Student: The target is a DsrE family protein from Sulfolobaceae: MKYLISVLTDPTESRSNMAKVAHAILYAIELKKNGHEVLIYFDGGGIKAVENENLRKYIDLVVKEGLIYGACGYCASPSHIGGKEKIEKIGIRLIGNEDNHLGIAELVNEGYYPIIV

The starting design is a 93-residue minibinder: QNEGGRSERVSEAIDEALDFVPDFAADNDDPEAQEIASAIEMTLRLMKEEDDEEEREDYFDLLRDEADFFPPDEEYREFKREFRRLLDEIENN

Predicted starting complex, target first:
């Protein structure tokens, strides 16, 4: 099956949120190991996971495994949360931009089942 | 397998951790600690089931970091010490 794990949880708000984001990444890895197609999308406050020091090895692993669809470009723009430059430097593409807040519909239309964390 | 085999020692340390971590979570009523322990347990299971040495090392590296997810409070000190002892046993055998 095809899964999209959309991470909206901001890992900087609490240790519990950090653990939830780590869990979401581990589920993506588990689903891939079980023969599913899996993509991860960082959206909203979830884009902060990309540069979070406590999650760095998780991010490196899923980048290495090719599991990342992208991060929200609207959310990462300077007029919103920011972080666009660092996200791109890690090798994660931006979806949408400052003027175009794109969602998950394109992937859902391609048959990805969304799991919101 | 035979007594004292290296893979047997590693397997025993992983299984000991898989008992130790959930037992700690069950005795701790802090939801934050329970979430962290749950992530550690899942990482241990991924490592246990992984046949590829490089991927097992990736999971092991996550486990080292996960020990530090707990606050620096004294109540987690004994757990961290025992968990790290088990990780040392896995790494060195």
């Amino acid at each position: 099956m095809k899964y999209l794990i959309s991470v909206l949880t901001d890992p900087t708000e609490s240790r519990s949120n950090m653990a939830k984001v780590a869990h979401a990444i581990l589920y993506a890895i588990e689903l891939k190991k079980n023969g599913h197609e899996v993509l991860i999308y960082f959206d909203g406050g979830g884009i902060k996971a990309v540069e979070n020091e406590n999650l760095r090895k998780y991010i490196d692993l899923v980048v290495k495994e090719g599991l990342i669809y992208g991060a929200c470009g609207y959310c990462a723009s300077p007029s919103h949360i920011g972080g666009k430059e660092k996200i791109e430097k890690i090798g994660i593409r931006l979806i949408g931009n400052e003027d175009n807040h794109l969602g998950i519909a394109e992937l859902v239309n391609e048959g990805y089942y969304p799991i919101i964390v | 397998q035979n007594e004292g085999g290296r893979s047997e020692r590693v397997s025993e340390a992983i299984d000991e951790a898989l008992d130790f971590v959930p037992d700690f979570a069950a005795d701790n009523d802090d939801p934050e600690a329970q979430e962290i322990a749950s992530a550690i347990e899942m990482t241990l299971r991924l490592m246990k089931e992984e046949d590829d040495e490089e991927e097992r090392e990736d999971y092991f590296d996550l486990l080292r970091d996960e020990a530090d997810f707990f606050p620096p409070d004294e109540e987690y000190r004994e757990f961290k010490r025992e968990f790290r002892r088990l990780l040392d046993e896995i790494e060195n055998n």

Where do they meet?

Tutor: Binder helices 2 and 3 lie against target helices, where M18, L26, Y27, Y58 and L61 offer nonpolar surface among charged residues such as R15, K33, K57 and K64. Every structure and effect on binding here is a computational prediction, not a measurement.

Student: What does D58L+D65E+F69L do to the binder? D58 and D65 form salt bridges with target K64 and K57, while F69 rests on target M18, N54 and Y58.

Tutor: It scores below the start, with no reliable pose. Losing a charge pair or an aromatic ring could matter, but the mutations cannot be separated.

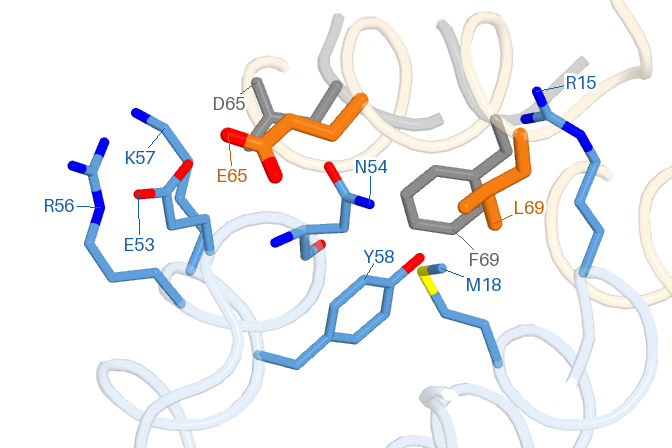
F69L and D65E near target M18, N54, K57 and Y58, with old side chains gray, new ones orange and target residues blue. The close-ups each come from a single predicted structure, whose polar contacts are dashed; only those that persist from model to model count as bonds in the text.

Student: And T43N+L46Y+D58I? T43 grazes target L26 and Y58, L46 meets target L26 and E30, and D58 pairs with target K64.

Tutor: It ranks far worse, and its placement is uncertain. Crowding by tyrosine or loss of the salt bridge may contribute.

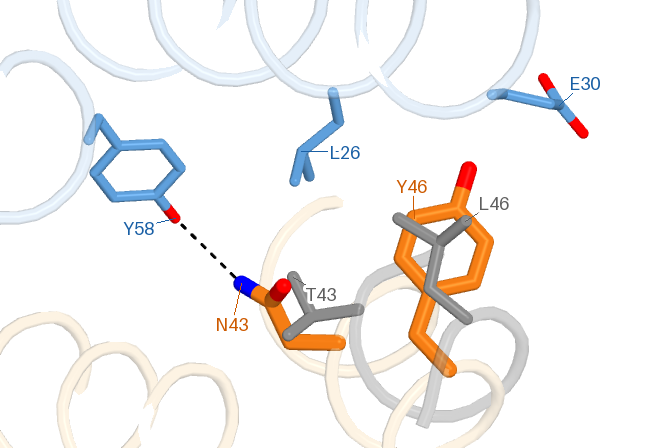
L46Y and T43N near target L26, E30 and Y58.

Student: What about L46M+D61Y+P71R? The old residues touch target L26 and E30, K57, and R15, respectively.

Tutor: It scores about level, so the start remains the incumbent. Those contacts persist and M46 adds target I29, suggesting these positions tolerate some variety.

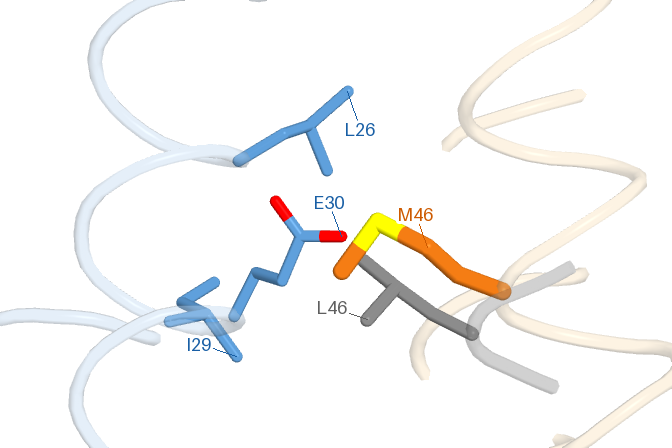
L46M beside target L26, I29 and E30.

Student: Next is E32D+M42L+D65V. E32 hydrogen-bonds to the target backbone at R15 and S16, M42 covers target H23, L26, Y27 and E30, and D65 pairs with target K57.

Tutor: This is expected to enhance affinity and becomes the incumbent. D32 touches target S16, L42 sits on target L26 and Y27, and V65 lies against target K57 without a salt bridge. Nonpolar side chains may suit those surfaces, including lysine's hydrocarbon stem, but the contacts don't clearly explain the gain or single out a mutation.

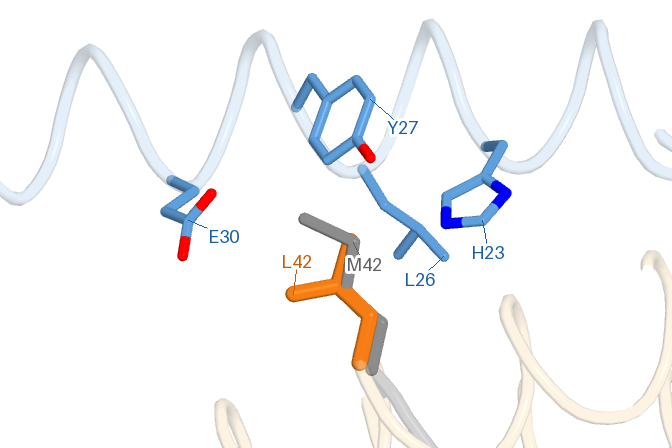
M42L beside target H23, L26, Y27 and E30.

Student: How does P31L+D58E+P71Q compare? P31 brushes target S16, D58 contacts target L61 and K64, and P71 rests on target R15.

Tutor: It comes out behind in the prediction. L31 has no steady contact, E58 keeps the salt bridge but leaves target L61, and Q71 still meets target R15. Binder F69 loses its backbone hydrogen bond to that arginine, perhaps because replacing proline loosens the neighboring loop.

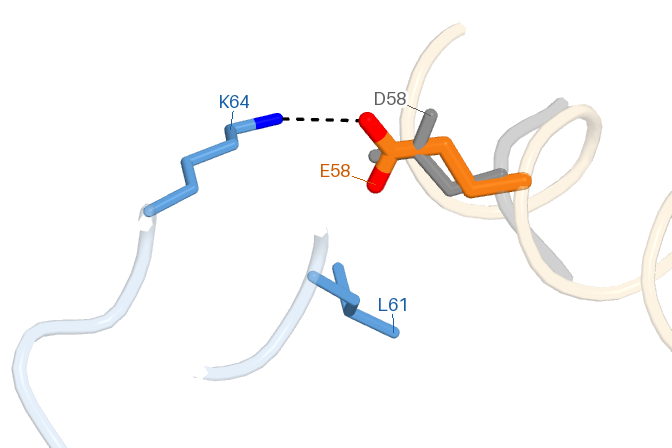
D58E beside target L61 and K64.

Student: And A39L? This helix 2 alanine only just reaches target H23 and L26.

Tutor: It ranks far better and is carried forward. L39 nestles against target A19, A22 and H23, and binder L62 gains target L61. Leucine probably fills space that alanine leaves empty, outweighing the loss of binder S38's hydrogen bond to target H23.

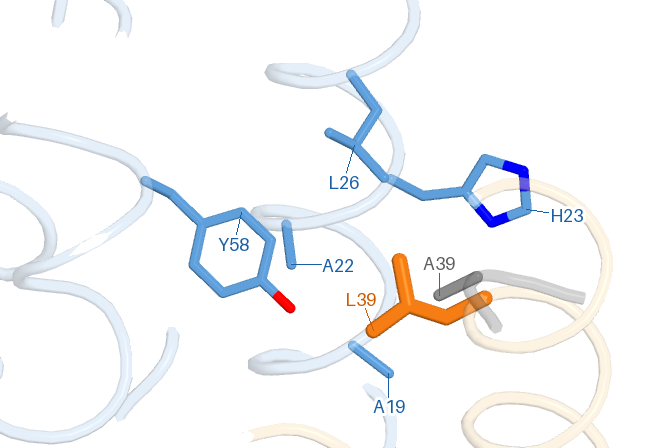
A39L among target A19, A22, H23 and L26.

Student: What of D58W+E66M+F70K? D58 contacts target L61 and K64, E66 hydrogen-bonds to target Y58, and F70 skims target R15.

Tutor: It scores far below the incumbent, without a dependable pose. Two polar partners disappear and a positive charge arrives near an arginine, any of which might hurt.

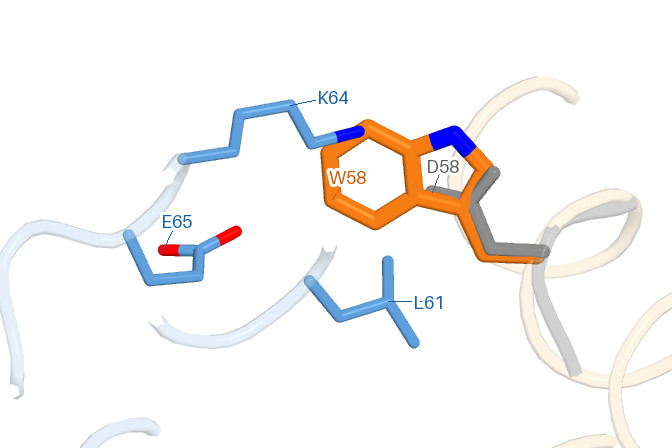
D58W, overlaid on the earlier design's pose, near target L61, K64 and E65.

Student: Then I36S+L42Y+F69Y? I36 grazes target R15 and A19, L42 covers target H23, L26 and Y27, and F69 sits on target M18, N54 and Y58.

Tutor: The prediction puts it far behind. S36, Y42 and Y69 hydrogen-bond to target R15, E30 and the N54 backbone, respectively, but position 42 leaves target H23 and position 69 leaves target Y58. The new bonds, which must compete with water, may not repay the lost packing.

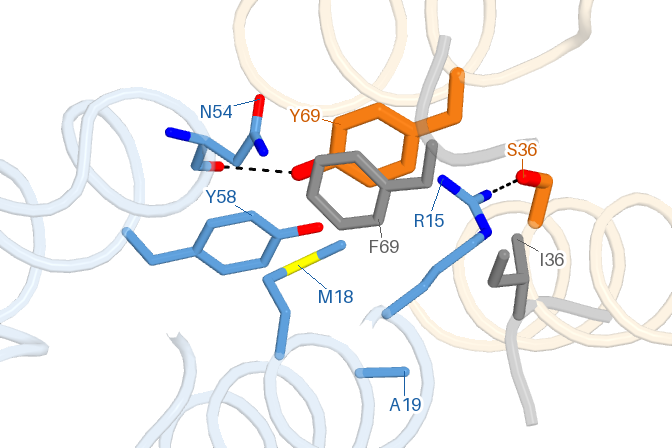
F69Y and I36S near target R15, M18, A19, N54 and Y58.

Student: What happens with L39E+L42Q+P71K? The leucines span target A19, A22, H23, L26 and Y27, and P71 touches target R15.

Tutor: It is expected to reduce affinity sharply, and no trustworthy pose emerges. Burying polar groups on that largely nonpolar patch is plausibly costly, though the lysine could contribute too.

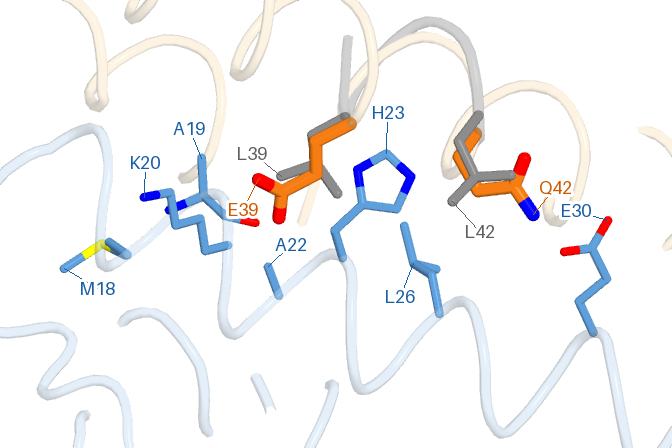
L39E and L42Q near target A19, A22, H23 and L26.

Student: And E12G? E12, in helix 1, has no lasting target contact.

Tutor: The ranking is essentially unchanged, and the incumbent stays. Glycine makes no steady contact either, consistent with a position outside the interface.

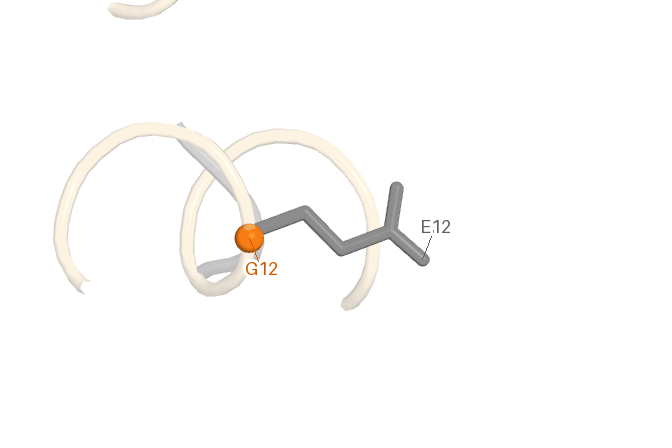
E12G, with no target residue close enough to draw.

Student: How about Y59F? This helix 3 tyrosine lightly touches target I29 and K33.

Tutor: It roughly ties and is not kept. F59 settles against target I29, but neither that contact nor the hydroxyl seems to matter much.

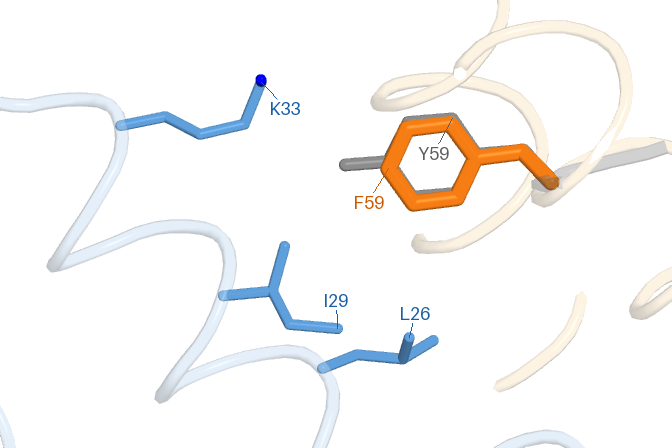
Y59F near target L26, I29 and K33.

Student: Next, E55Q+L62I+E66P? E55 pairs with target K33 near like-charged target E65, L62 lies on target K57, Y58 and L61, and E66 hydrogen-bonds to target Y58.

Tutor: That ranks far worse. I62 keeps its partners, but Q55 loses the salt bridge and P66 hardly reaches target Y58, which binder F69 also leaves. Proline, lacking a backbone NH, may distort helix 3 as well.

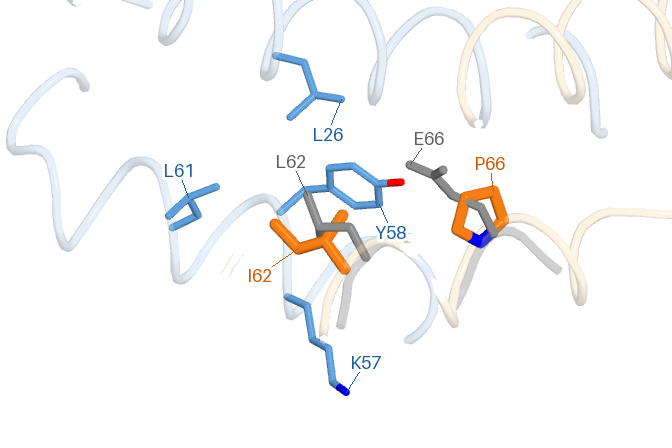
L62I and E66P near target K57, Y58 and L61.

Student: And L39Y+L42Y+E55N? The leucines flank target H23, and E55 pairs with target K33.

Tutor: It falls far behind in the prediction, with no convincing pose. Two tyrosines may be too bulky here, and asparagine cannot form the salt bridge.

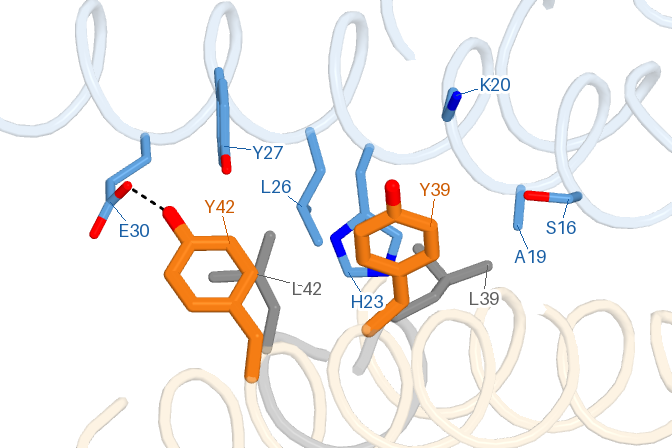
L39Y and L42Y near target A19, H23, L26 and Y27.

Student: What does E35F do? E35, in helix 2, lies against target S16 and K20.

Tutor: It scores below the incumbent. F35 adds target A19 and H23, but binder L42 loses target H23 and binder L62 loses target L61. The ring may displace useful packing, and it removes a negative charge near a lysine.

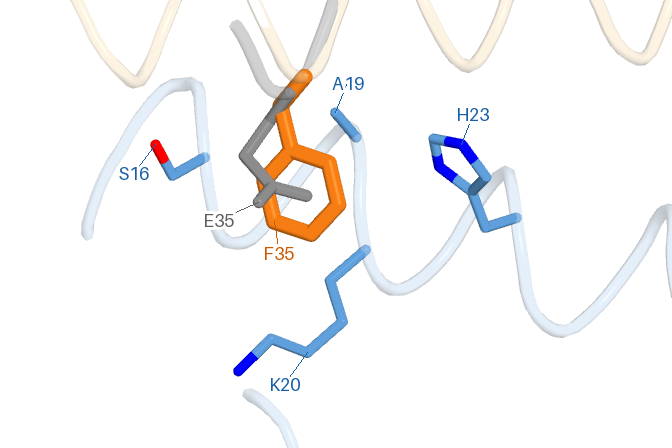
E35F beside target S16, A19, K20 and H23.

Student: What about P31H+S38H+T43W? The old residues only brush target S16, H23 and L26, respectively.

Tutor: A large drop in affinity is expected. The histidines make little contact, while W43 lies on target L26 and Y58 and hydrogen-bonds to the latter. Binder D32 loses its hold on target R15 and S16, so the added bulk may shift helix 2.

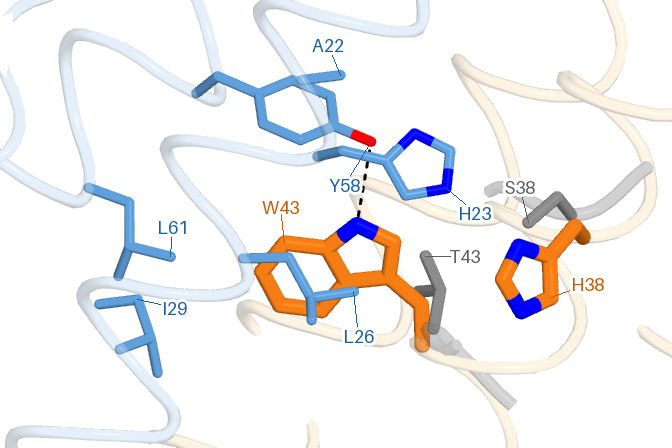
T43W and S38H near target H23, L26 and Y58.

Student: And E35Y+E66W+F70D? E35 meets target S16 and K20, E66 hydrogen-bonds to target Y58, and F70 skims target R15.

Tutor: It ranks far below the incumbent. Y35 keeps its partners, W66 bonds to target Y58 and reaches target M18 and A19, and D70 has no steady contact. Binder L46 loses target L26 and E30, so the large rings may unseat packing farther along.

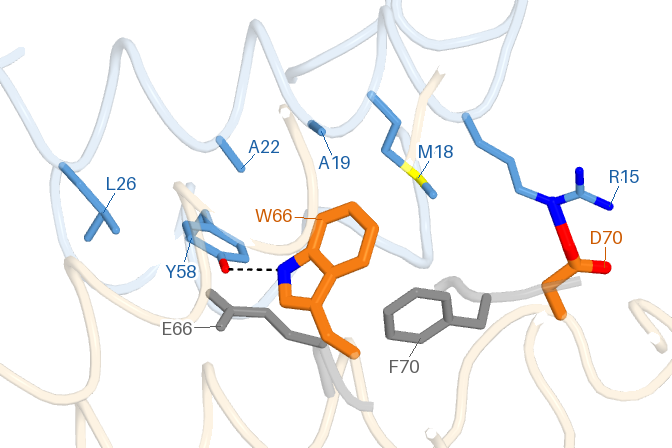
E66W and F70D near target R15, M18, A19 and Y58.

Student: Which design is best overall?

Tutor: The one carrying E32D+A39L+M42L+D65V, which ranks far better than the start and has a confidently predicted interface: QNEGGRSERVSEAIDEALDFVPDFAADNDDPDAQEIASLIELTLRLMKEEDDEEEREDYFDLLRVEADFFPPDEEYREFKREFRRLLDEIENN

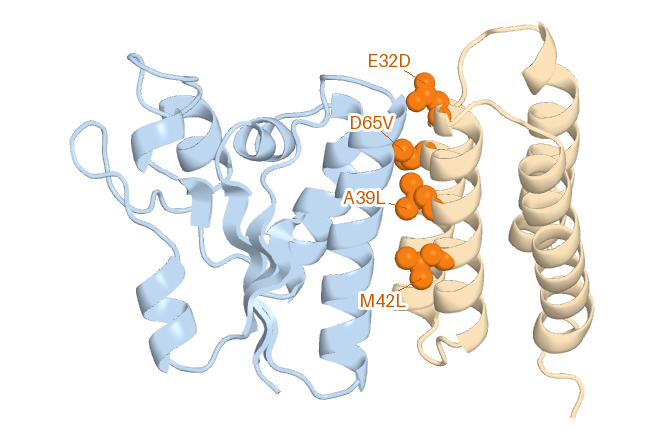
The final complex, with the target pale blue, the binder pale orange and side chains that differ from the start as orange spheres.

Student: So what does this target want from a binder?

Tutor: The predictions favor medium-sized nonpolar side chains along helix 2. The clearest evidence is leucine at 39, against target A19, A22 and H23. Leucine at 42 and leucine or methionine at 46 continue that strip over target L26. On helix 3, binder L62, E66 and F69 surround target Y58, with V65 against target K57. Around the edges, the favored design has binder D32 by target S16, E35 by target K20, E50 and E55 by target K33, and D58 by target K64.

The predictions discourage an aromatic ring at 35. More tentatively, since these mutations come in groups, they discourage polar or bulky residues at 39 and 42, replacing the acids at 55, 58 and 66, and proline within helix 3. Added contacts appear to help only when the existing packing largely survives.